# Substitutions in a nanobody against arylamine N-acetyltransferase

The target was arylamine N-acetyltransferase from Bacteroidota.

Target sequence: MKLPNYLHRIGYDQTPAVTEETLFALHKAHVLQVPFENLDVIAKIPIELDQERFYHKIVTNGRGGICYELNGAFKLLLDSIGIESFFISCNVYVPAMDFYGADFGHIALITKLGEEQYLVDVGFGDVFIEPLKLLYDSPQEQFGTFYRFSRLTGGEVLLEKSEDGVEYRKMFKFKAIPRQLQEFAALCEFHQHAPQAPFNKQAICTRPTPEGRVTLTPNTLIVSHGKDKQEHAIASEDTFNELLAQHFNIKLQPSF

Starting nanobody, numbered sequentially along the chain: EVQLVESGGGLVQAGGSLRLSCAASGFTFSKYAMYWYRQAPGKEREWVAAILSSGLTAYADSVKGRFTISRDNSKNTVYLQMNSLKPEDTAVYYCNVGVPTKGEDFKYYWGQGTQVTVSS

Co-folded model of the target and the binder:
């Protein structure tokens, strides 16, 4: 892992320090530049739980990844700067099931800076752009979106999201208990192989933009700007690969 | 129609064992991951274990080393062997599966549940 290369990959051009300002700037830079994408899962390329391999994929090869890869690599960045962090296990709310998924199904970070703690997550897909301070029952707004933590029984914390500050929907719950990356191995394999896993359904590449979001699937490019949304049908693999390079700077090796 | 029917619950002393079964029908059982959840009185339902179609398993921390999930594809049945039971394991146990619909979305199904009561 080479710190200057990671900083360049995400377009961070300042000297990093152990401060809230650095943490927030790195999180934002990362989510705006490094997409969530499942292209290796769809291509049946195994994902190994190794933070240096995550770094090489994301920084050296200019790719994105799924939650384990994204937050795993980001922890290397924070560690190299000296910002204290630990992995946490998250249970994602599944609307179709009207309940939460398995332990270790999602991974995030808790950071500590002085007396403050922050939820850090560059890997959720529909991700908050800046860290969220662990404050309870008090909405936090960023970029027109509202987030709220609620304490549940047994030391669990629920994260909710709202587009209007009035109606909140559940994102995921967690306990602030430090975890090791290898504890996620079984659920990472689940996401790669189970037909009901969302990451194994179809290719997706998505990232927020300063104005909204860009999302690419095999059949559709969606570009949003505030409430304006433009959808463009995609009829060929060549067009998909062109849009992947254009919007995400990702080039896949062509089939022979 | 998808159906899941749990059985094998009962009353057991702490330190004892039980084996739960979930008989499945209405879908191609061997293709899909199967799950166990449980719900204790006054608490939200929680995940317990999963088994992939490949046979790979995963467990919640509270049951690792004590519970074993398995499947028999010839009988369309998933099992939960529960050893070294504790009073904290007292709950209704549910099996669960997600199965695709016509639109390639998944619909999730629950069994009726089976009660496990562990006395101290």
């Amino acid at each position: 892992m080479k710190l200057p290369n990671y900083l360049h990959r995400i377009g961070y051009d300042q000297t990093p320090a152990v401060t809230e300002e650095t943490l927030f700037a790195l999180h934002k830079a990362h989510v705006l530049q490094v997409p969530f994408e499942n292209l290796d899962v769809i291509a049946k390329i195994p994902i190994e739980l190794d933070q240096e391999r995550f770094y090489h994929k994301i920084v050296t090869n200019g790719r994105g990844g799924i939650c384990y890869e994204l937050n795993g690599a980001f922890k290397l960045l924070l560690d190299s700067i000296g910002i204290e962090s630990f992995f946490i296990s998250c249970n994602v709310y599944v609307p179709a099931m009207d309940f939460y998924g398995a332990d270790f199904g999602h991974i995030a970070l808790i950071t500590k800076l002085g007396e403050e703690q922050y939820l850090v997550d560059v890997g959720f897909g529909d991700v908050f752009i800046e860290p969220l301070k662990l404050l309870y029952d008090s909405p936090q707004e960023q970029f027109g979106t509202f987030y709220r933590f609620s304490r549940l029984t047994g030391g669990e914390v629920l994260l909710e999201k709202s587009e209007d500050g009035v109606e909140y929907r559940k994102m995921f719950k967690f306990k602030a208990i430090p975890r090791q990356l290898q504890e996620f191995a079984a659920l990472c394999e689940f996401h790669q192989h189970a037909p009901q896993a969302p990451f194994n359904k179809q290719a997706i590449c998505t990232r927020p933009t300063p104005e909204g979001r860009v999302t690419l699937t095999p059949n559709t490019l969606i570009v949003s700007h505030g409430k304006d949304k433009q959808e463009h049908a995609i009829a060929s693999e060549d067009t998909f690969n062109e849009l992947l390079a254009q919007h995400f700077n990702i080039k896949l090796q062509p089939s022979f | 129609e998808v159906q899941l029917v749990e059985s094998g619950g009962g009353l057991v002393q702490a330190g004892g064992s039980l084996r739960l079964s979930c008989a499945a029908s209405g879908f191609t059982f061997s293709k899909y991951a199967m799950y166990w959840y449980r719900q204790a009185p006054g608490k939200e339902r929680e995940w317990v274990a999963a088994i992939l179609s490949s046979g790979l398993t995963a467990y919640a921390d509270s049951v690792k080393g004590r519970f074993t999930i398995s499947r028999d594809n010839s009988k369309n049945t998933v099992y939960l062997q529960m050893n070294s039971l504790k009073p904290e394991d007292t709950a209704v146990y549910y099996c669960n599966v997600g199965v695709p619909t016509k639109g390639e979305d998944f619909k999730y199904y629950w069994g009726q549940g089976t009660q496990v009561t562990v006395s101290s």

All structures and binding effects described here were predicted by computation, and none was measured.

## 1. Y108F

Scoring of Y108F against the target placed its predicted binding below that of the starting design, which remained the incumbent. In the binder's CDR3, Tyr108 had rested against target Val94, Ala96 and Met97. Phe108 kept the valine and methionine but exchanged Ala96 for target Phe99. Since the substitution removed only a hydroxyl, that group may have helped position the ring on this hydrophobic patch.

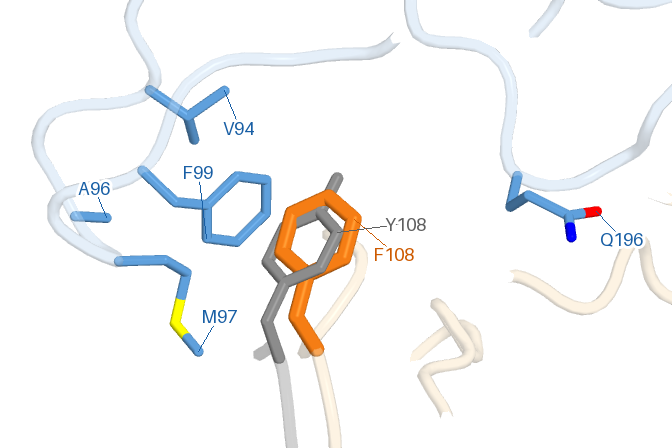
Y108F beside target Val94, Ala96, Met97, Phe99 and Gln196, with the old side chain gray, the new one orange and target residues blue. Dashes in these pictures mark polar contacts in a single prediction; only those that persist from model to model count as bonds in the text.

## 2. L56H

The model suggested that L56H left affinity far lower than before. Leu56, in the binder's CDR2, had lain against target Ala186 and Glu189. His56 touched Glu189 and hydrogen-bonded to it, but lost Ala186. The new bond was probably poor compensation for leucine's nonpolar fit, since polar groups must shed water to pair. Leu56 was retained.

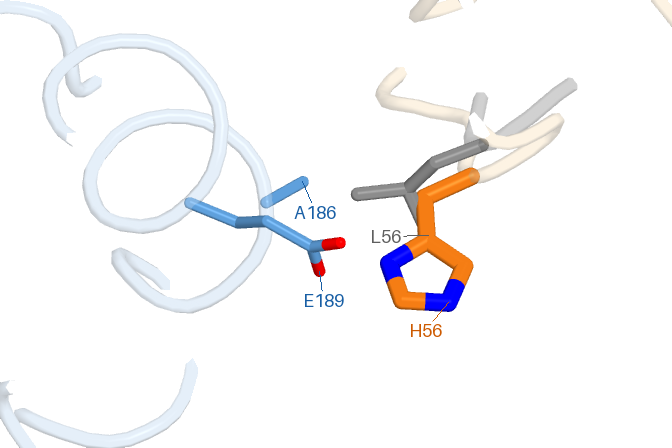
L56H with target Ala186 and Glu189.

## 3. L52Y

Next to the incumbent, the L52Y variant was predicted to bind far worse. Binder Leu52, in CDR2, had contacted target Phe190, and tyrosine extended that footprint to Ala186 and Leu187. Among several shifts elsewhere, binder Glu104 lost its backbone hydrogen bond to target Lys201. The larger ring may have disturbed how the nanobody sat despite adding local contacts, and it was dropped.

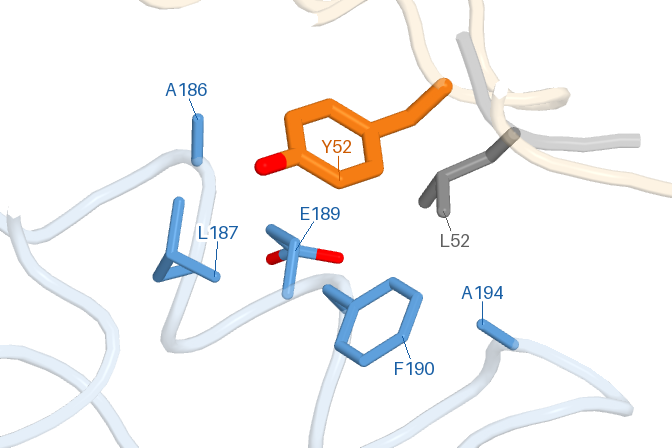
L52Y with target Ala186, Leu187, Glu189, Phe190 and Ala194.

## 4. A33Q

For A33Q, the predicted affinity flag read flat. Like alanine, glutamine at this binder CDR1 position touched target Phe190 and made a backbone hydrogen bond to target Gln196. Binder Gly98 also gained a backbone bond to Gln196, without evident benefit. The longer side chain seemed to be accommodated while adding little, and the incumbent kept Ala33.

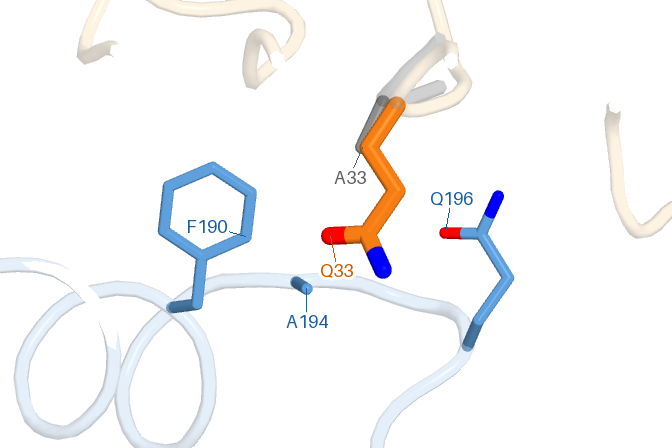
A33Q with target Phe190, Ala194 and Gln196.

## 5. T101L

Scoring put T101L below the incumbent in predicted binding. Neither threonine nor leucine at this binder CDR3 position made a lasting contact with the target. Elsewhere, binder Trp110 replaced binder Arg45 against target Phe99, while binder Glu104 and Tyr108 lost their links to target Lys201 and Ala96, respectively. Removing a small, polar, beta-branched residue may have altered the loop's shape, though no direct contact explained the result. Thr101 stayed.

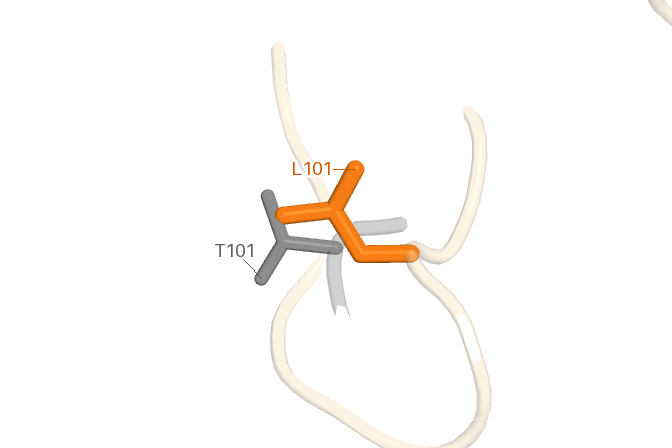
T101L, with no target residue near enough to be drawn.

## 6. A58P

The model indicated that A58P left affinity about where it was. Ala58, in the binder's CDR2, had only grazed target Ala186 and Leu187, whereas proline settled against both. Other contacts came and went: binder Leu52 reached target Ala186, for example, and binder Trp110 left target Met97. Gains and losses may have cancelled, and the substitution was not carried forward.

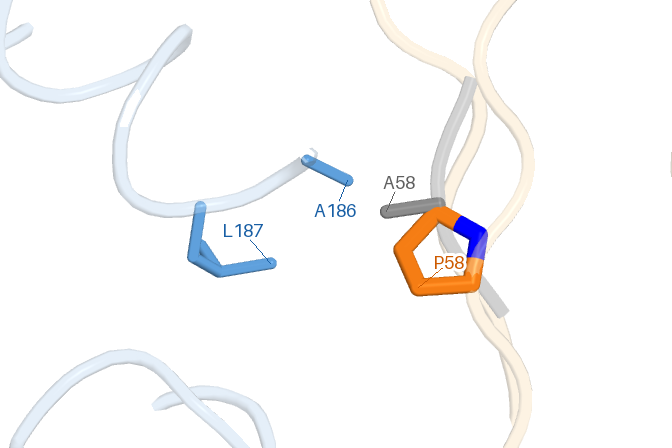
A58P with target Ala186 and Leu187.

## 7. Y35E

Compared with the incumbent, the Y35E variant was predicted to bind better, and it became the new incumbent. Tyr35, in the binder's CDR1, had leaned on target Phe190, while Glu35 only brushed target Ala102. Binder Lys64 gained a salt bridge to target Glu183, and binder Tyr108 and Trp110 both reached target Phe99. In exchange, binder Tyr37 lost its hydrogen bond to the backbone of target Tyr100, binder Arg45 left Phe99, and Tyr108 left target Ala96.

Because the glutamate itself touched so little, any benefit was probably indirect. Removing a bulky ring may have let the surrounding surfaces settle together more comfortably.

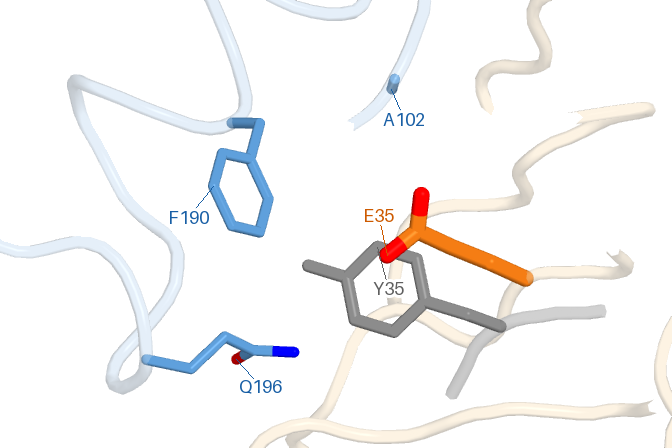
Y35E with target Ala102, Phe190 and Gln196.

## 8. Y108E

For Y108E, made on the Y35E background, the predicted affinity flag pointed sharply down. Binder Tyr108 had spanned target Val94, Met97 and Phe99, but glutamate kept only Met97. The backbone bond from binder Glu104 to target Lys201 also disappeared. A carboxylate likely suited this patch poorly, covering less of it and finding no charged partner to repay the loss of water. Tyr108 was kept.

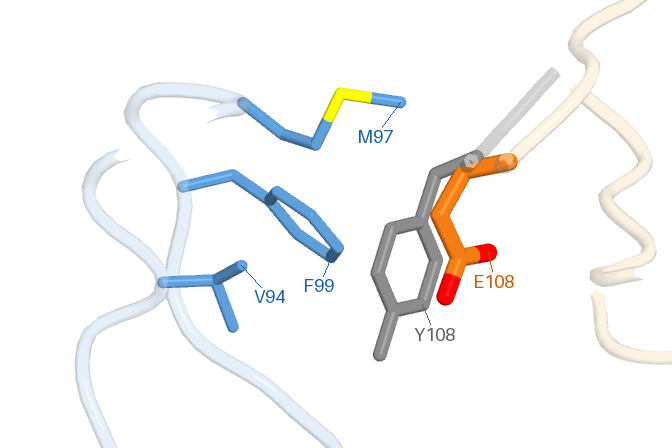
Y108E with target Val94, Met97 and Phe99.

## 9. L52R

Scoring of L52R placed its predicted binding far below the incumbent's. Binder Leu52 had sat against target Glu189 and Phe190. The arginine variant could not be placed reliably on the target, so its contacts were unknown, and no salt bridge to Glu189 could be assumed. Together with L52Y, the result suggested a site with little tolerance for side chains larger and more polar than leucine. The substitution was discarded.

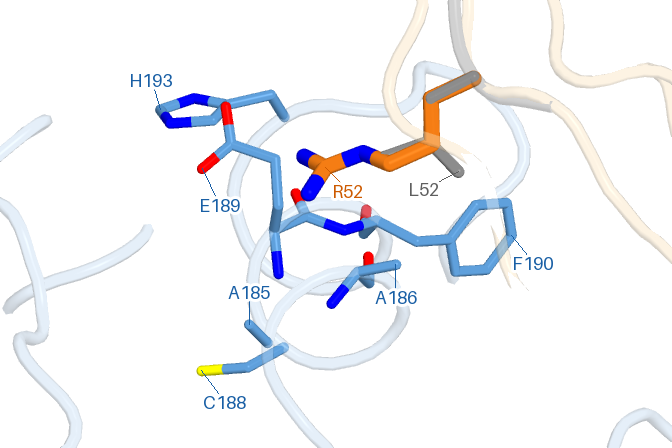
L52R, laid onto the earlier design's pose, with target Ala185, Ala186, Cys188, Glu189, Phe190 and His193.

## 10. Y32H

According to the model, Y32H left affinity lower than before. Tyr32, in the binder's CDR1, had covered Pro195 and Gln196 in a target loop, and histidine held only the proline. Aromatic rings often stack well on proline, but the smaller, more polar imidazole apparently could not span both residues. The incumbent kept Tyr32.

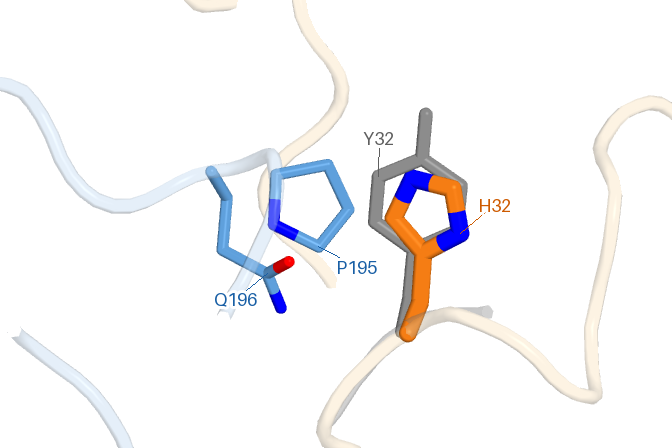
Y32H with target Pro195 and Gln196.

## 11. Y108L

Set beside the incumbent, the Y108L variant was expected to bind worse. Binder Leu108 retained target Met97 and Phe99 but lost Val94, and a new salt bridge between binder Glu44 and target Lys170 did not make up the difference. With phenylalanine, glutamate and leucine all falling short, the site appeared to prefer tyrosine's combination of a broad ring and a hydroxyl tip. Tyr108 again stayed.

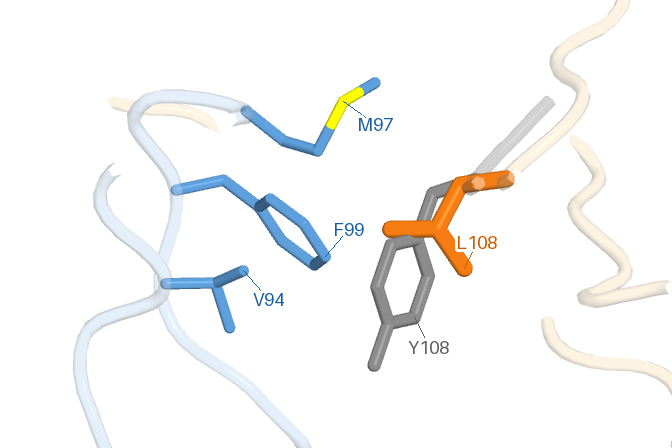
Y108L with target Val94, Met97 and Phe99.

## 12. F106K

F106K was flagged with a large drop in predicted affinity. Phe106, in the binder's CDR3, had lain against target Gln196. Lysine preserved that contact and added a hydrogen bond to the same residue's backbone. Farther away, target Glu183 lost both its salt bridge to binder Lys64 and its like-charge proximity to binder Asp61. A flexible, charged chain was probably a poor replacement for a rigid aromatic face, even with the added bond. Phe106 was retained.

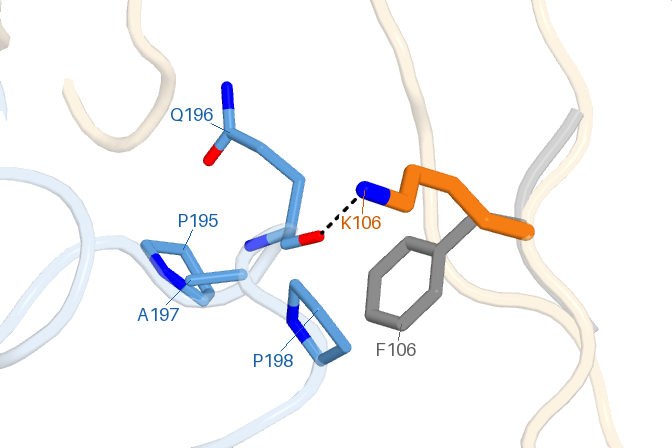
F106K with target Pro195, Gln196, Ala197 and Pro198.

## 13. E104Y

Scoring set E104Y roughly level with the incumbent in predicted binding. Glu104, in the binder's CDR3, had made a backbone hydrogen bond to target Lys201. Tyrosine instead rested on target Lys201 and Gln202 and hydrogen-bonded to the latter. Binder Pro100 closed onto target Pro195, while binder Asp61 and Lys64 parted from target Glu183. One set of interactions seemed to have replaced another of similar worth, and Glu104 remained.

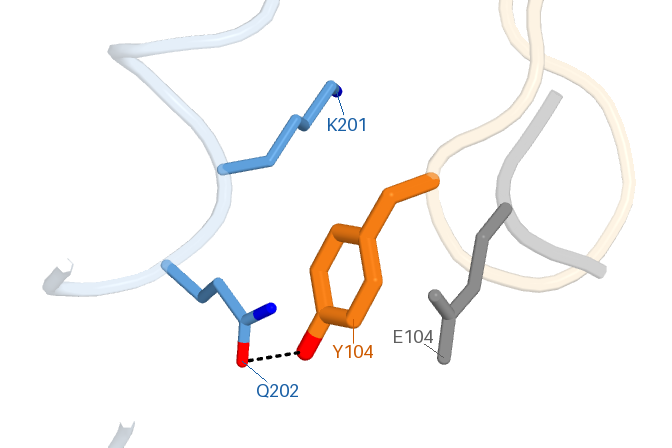
E104Y with target Lys201 and Gln202.

## 14. P100L

The model suggested that P100L left affinity higher than before, and the variant became the incumbent. Pro100, in the binder's CDR3, had only skimmed target Pro195, and leucine had no persistent target contact. The potentially repulsive approach of binder Asp61 to target Glu183 disappeared, but so did binder Lys64's salt bridge to Glu183 and binder Glu104's backbone bond to target Lys201. These contacts did not explain the gain. Releasing proline's backbone constraint may have allowed a more suitable loop shape.

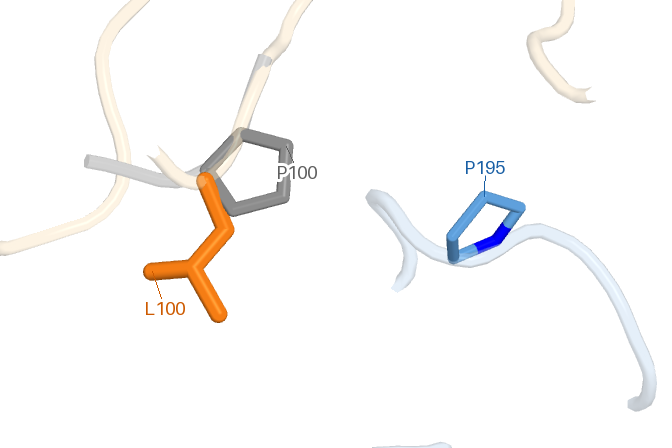
P100L with target Pro195.

## Final design and the target's preferences

The best design was Y35E/P100L, predicted to bind far better than the starting nanobody, with a confidently modelled interface.

Final sequence: EVQLVESGGGLVQAGGSLRLSCAASGFTFSKYAMEWYRQAPGKEREWVAAILSSGLTAYADSVKGRFTISRDNSKNTVYLQMNSLKPEDTAVYYCNVGVLTKGEDFKYYWGQGTQVTVSS

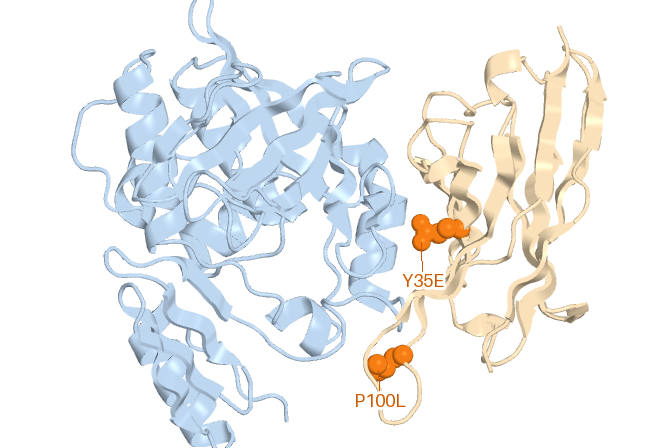
The whole final complex, with the target pale blue, the binder pale orange and the Y35E/P100L side chains as orange spheres.

Much of the modelled interface lay on three target patches. Binder Tyr108 covered target Val94, Met97 and Phe99, with framework Tyr37 and Trp110 joining it at Phe99. Binder Ala33, Leu52 and Leu56 met the target's helical surface at Ala186, Glu189 and Phe190. Binder Tyr32, Phe106 and the Ala33 backbone held the target loop at Pro195 and Gln196. Further framework contacts, untested by substitution, linked binder Trp47 to target Ala102 and Asp103, and binder Asp61 to target Arg179.

On the binder, the predictions favored tyrosine at 32 and 108, phenylalanine at 106, and compact, nonpolar leucine at 52 and 56. They also favored glutamate at 35, leucine at 100 and threonine at 101, all with little or no direct target contact. Gln33, Pro58 and Tyr104 were tolerated without clear benefit. The predictions argued against extra bulk at 52, against removing the hydroxyl at 108, and against trading the contacting rings and leucines for charged or more polar side chains, even where that added a hydrogen bond.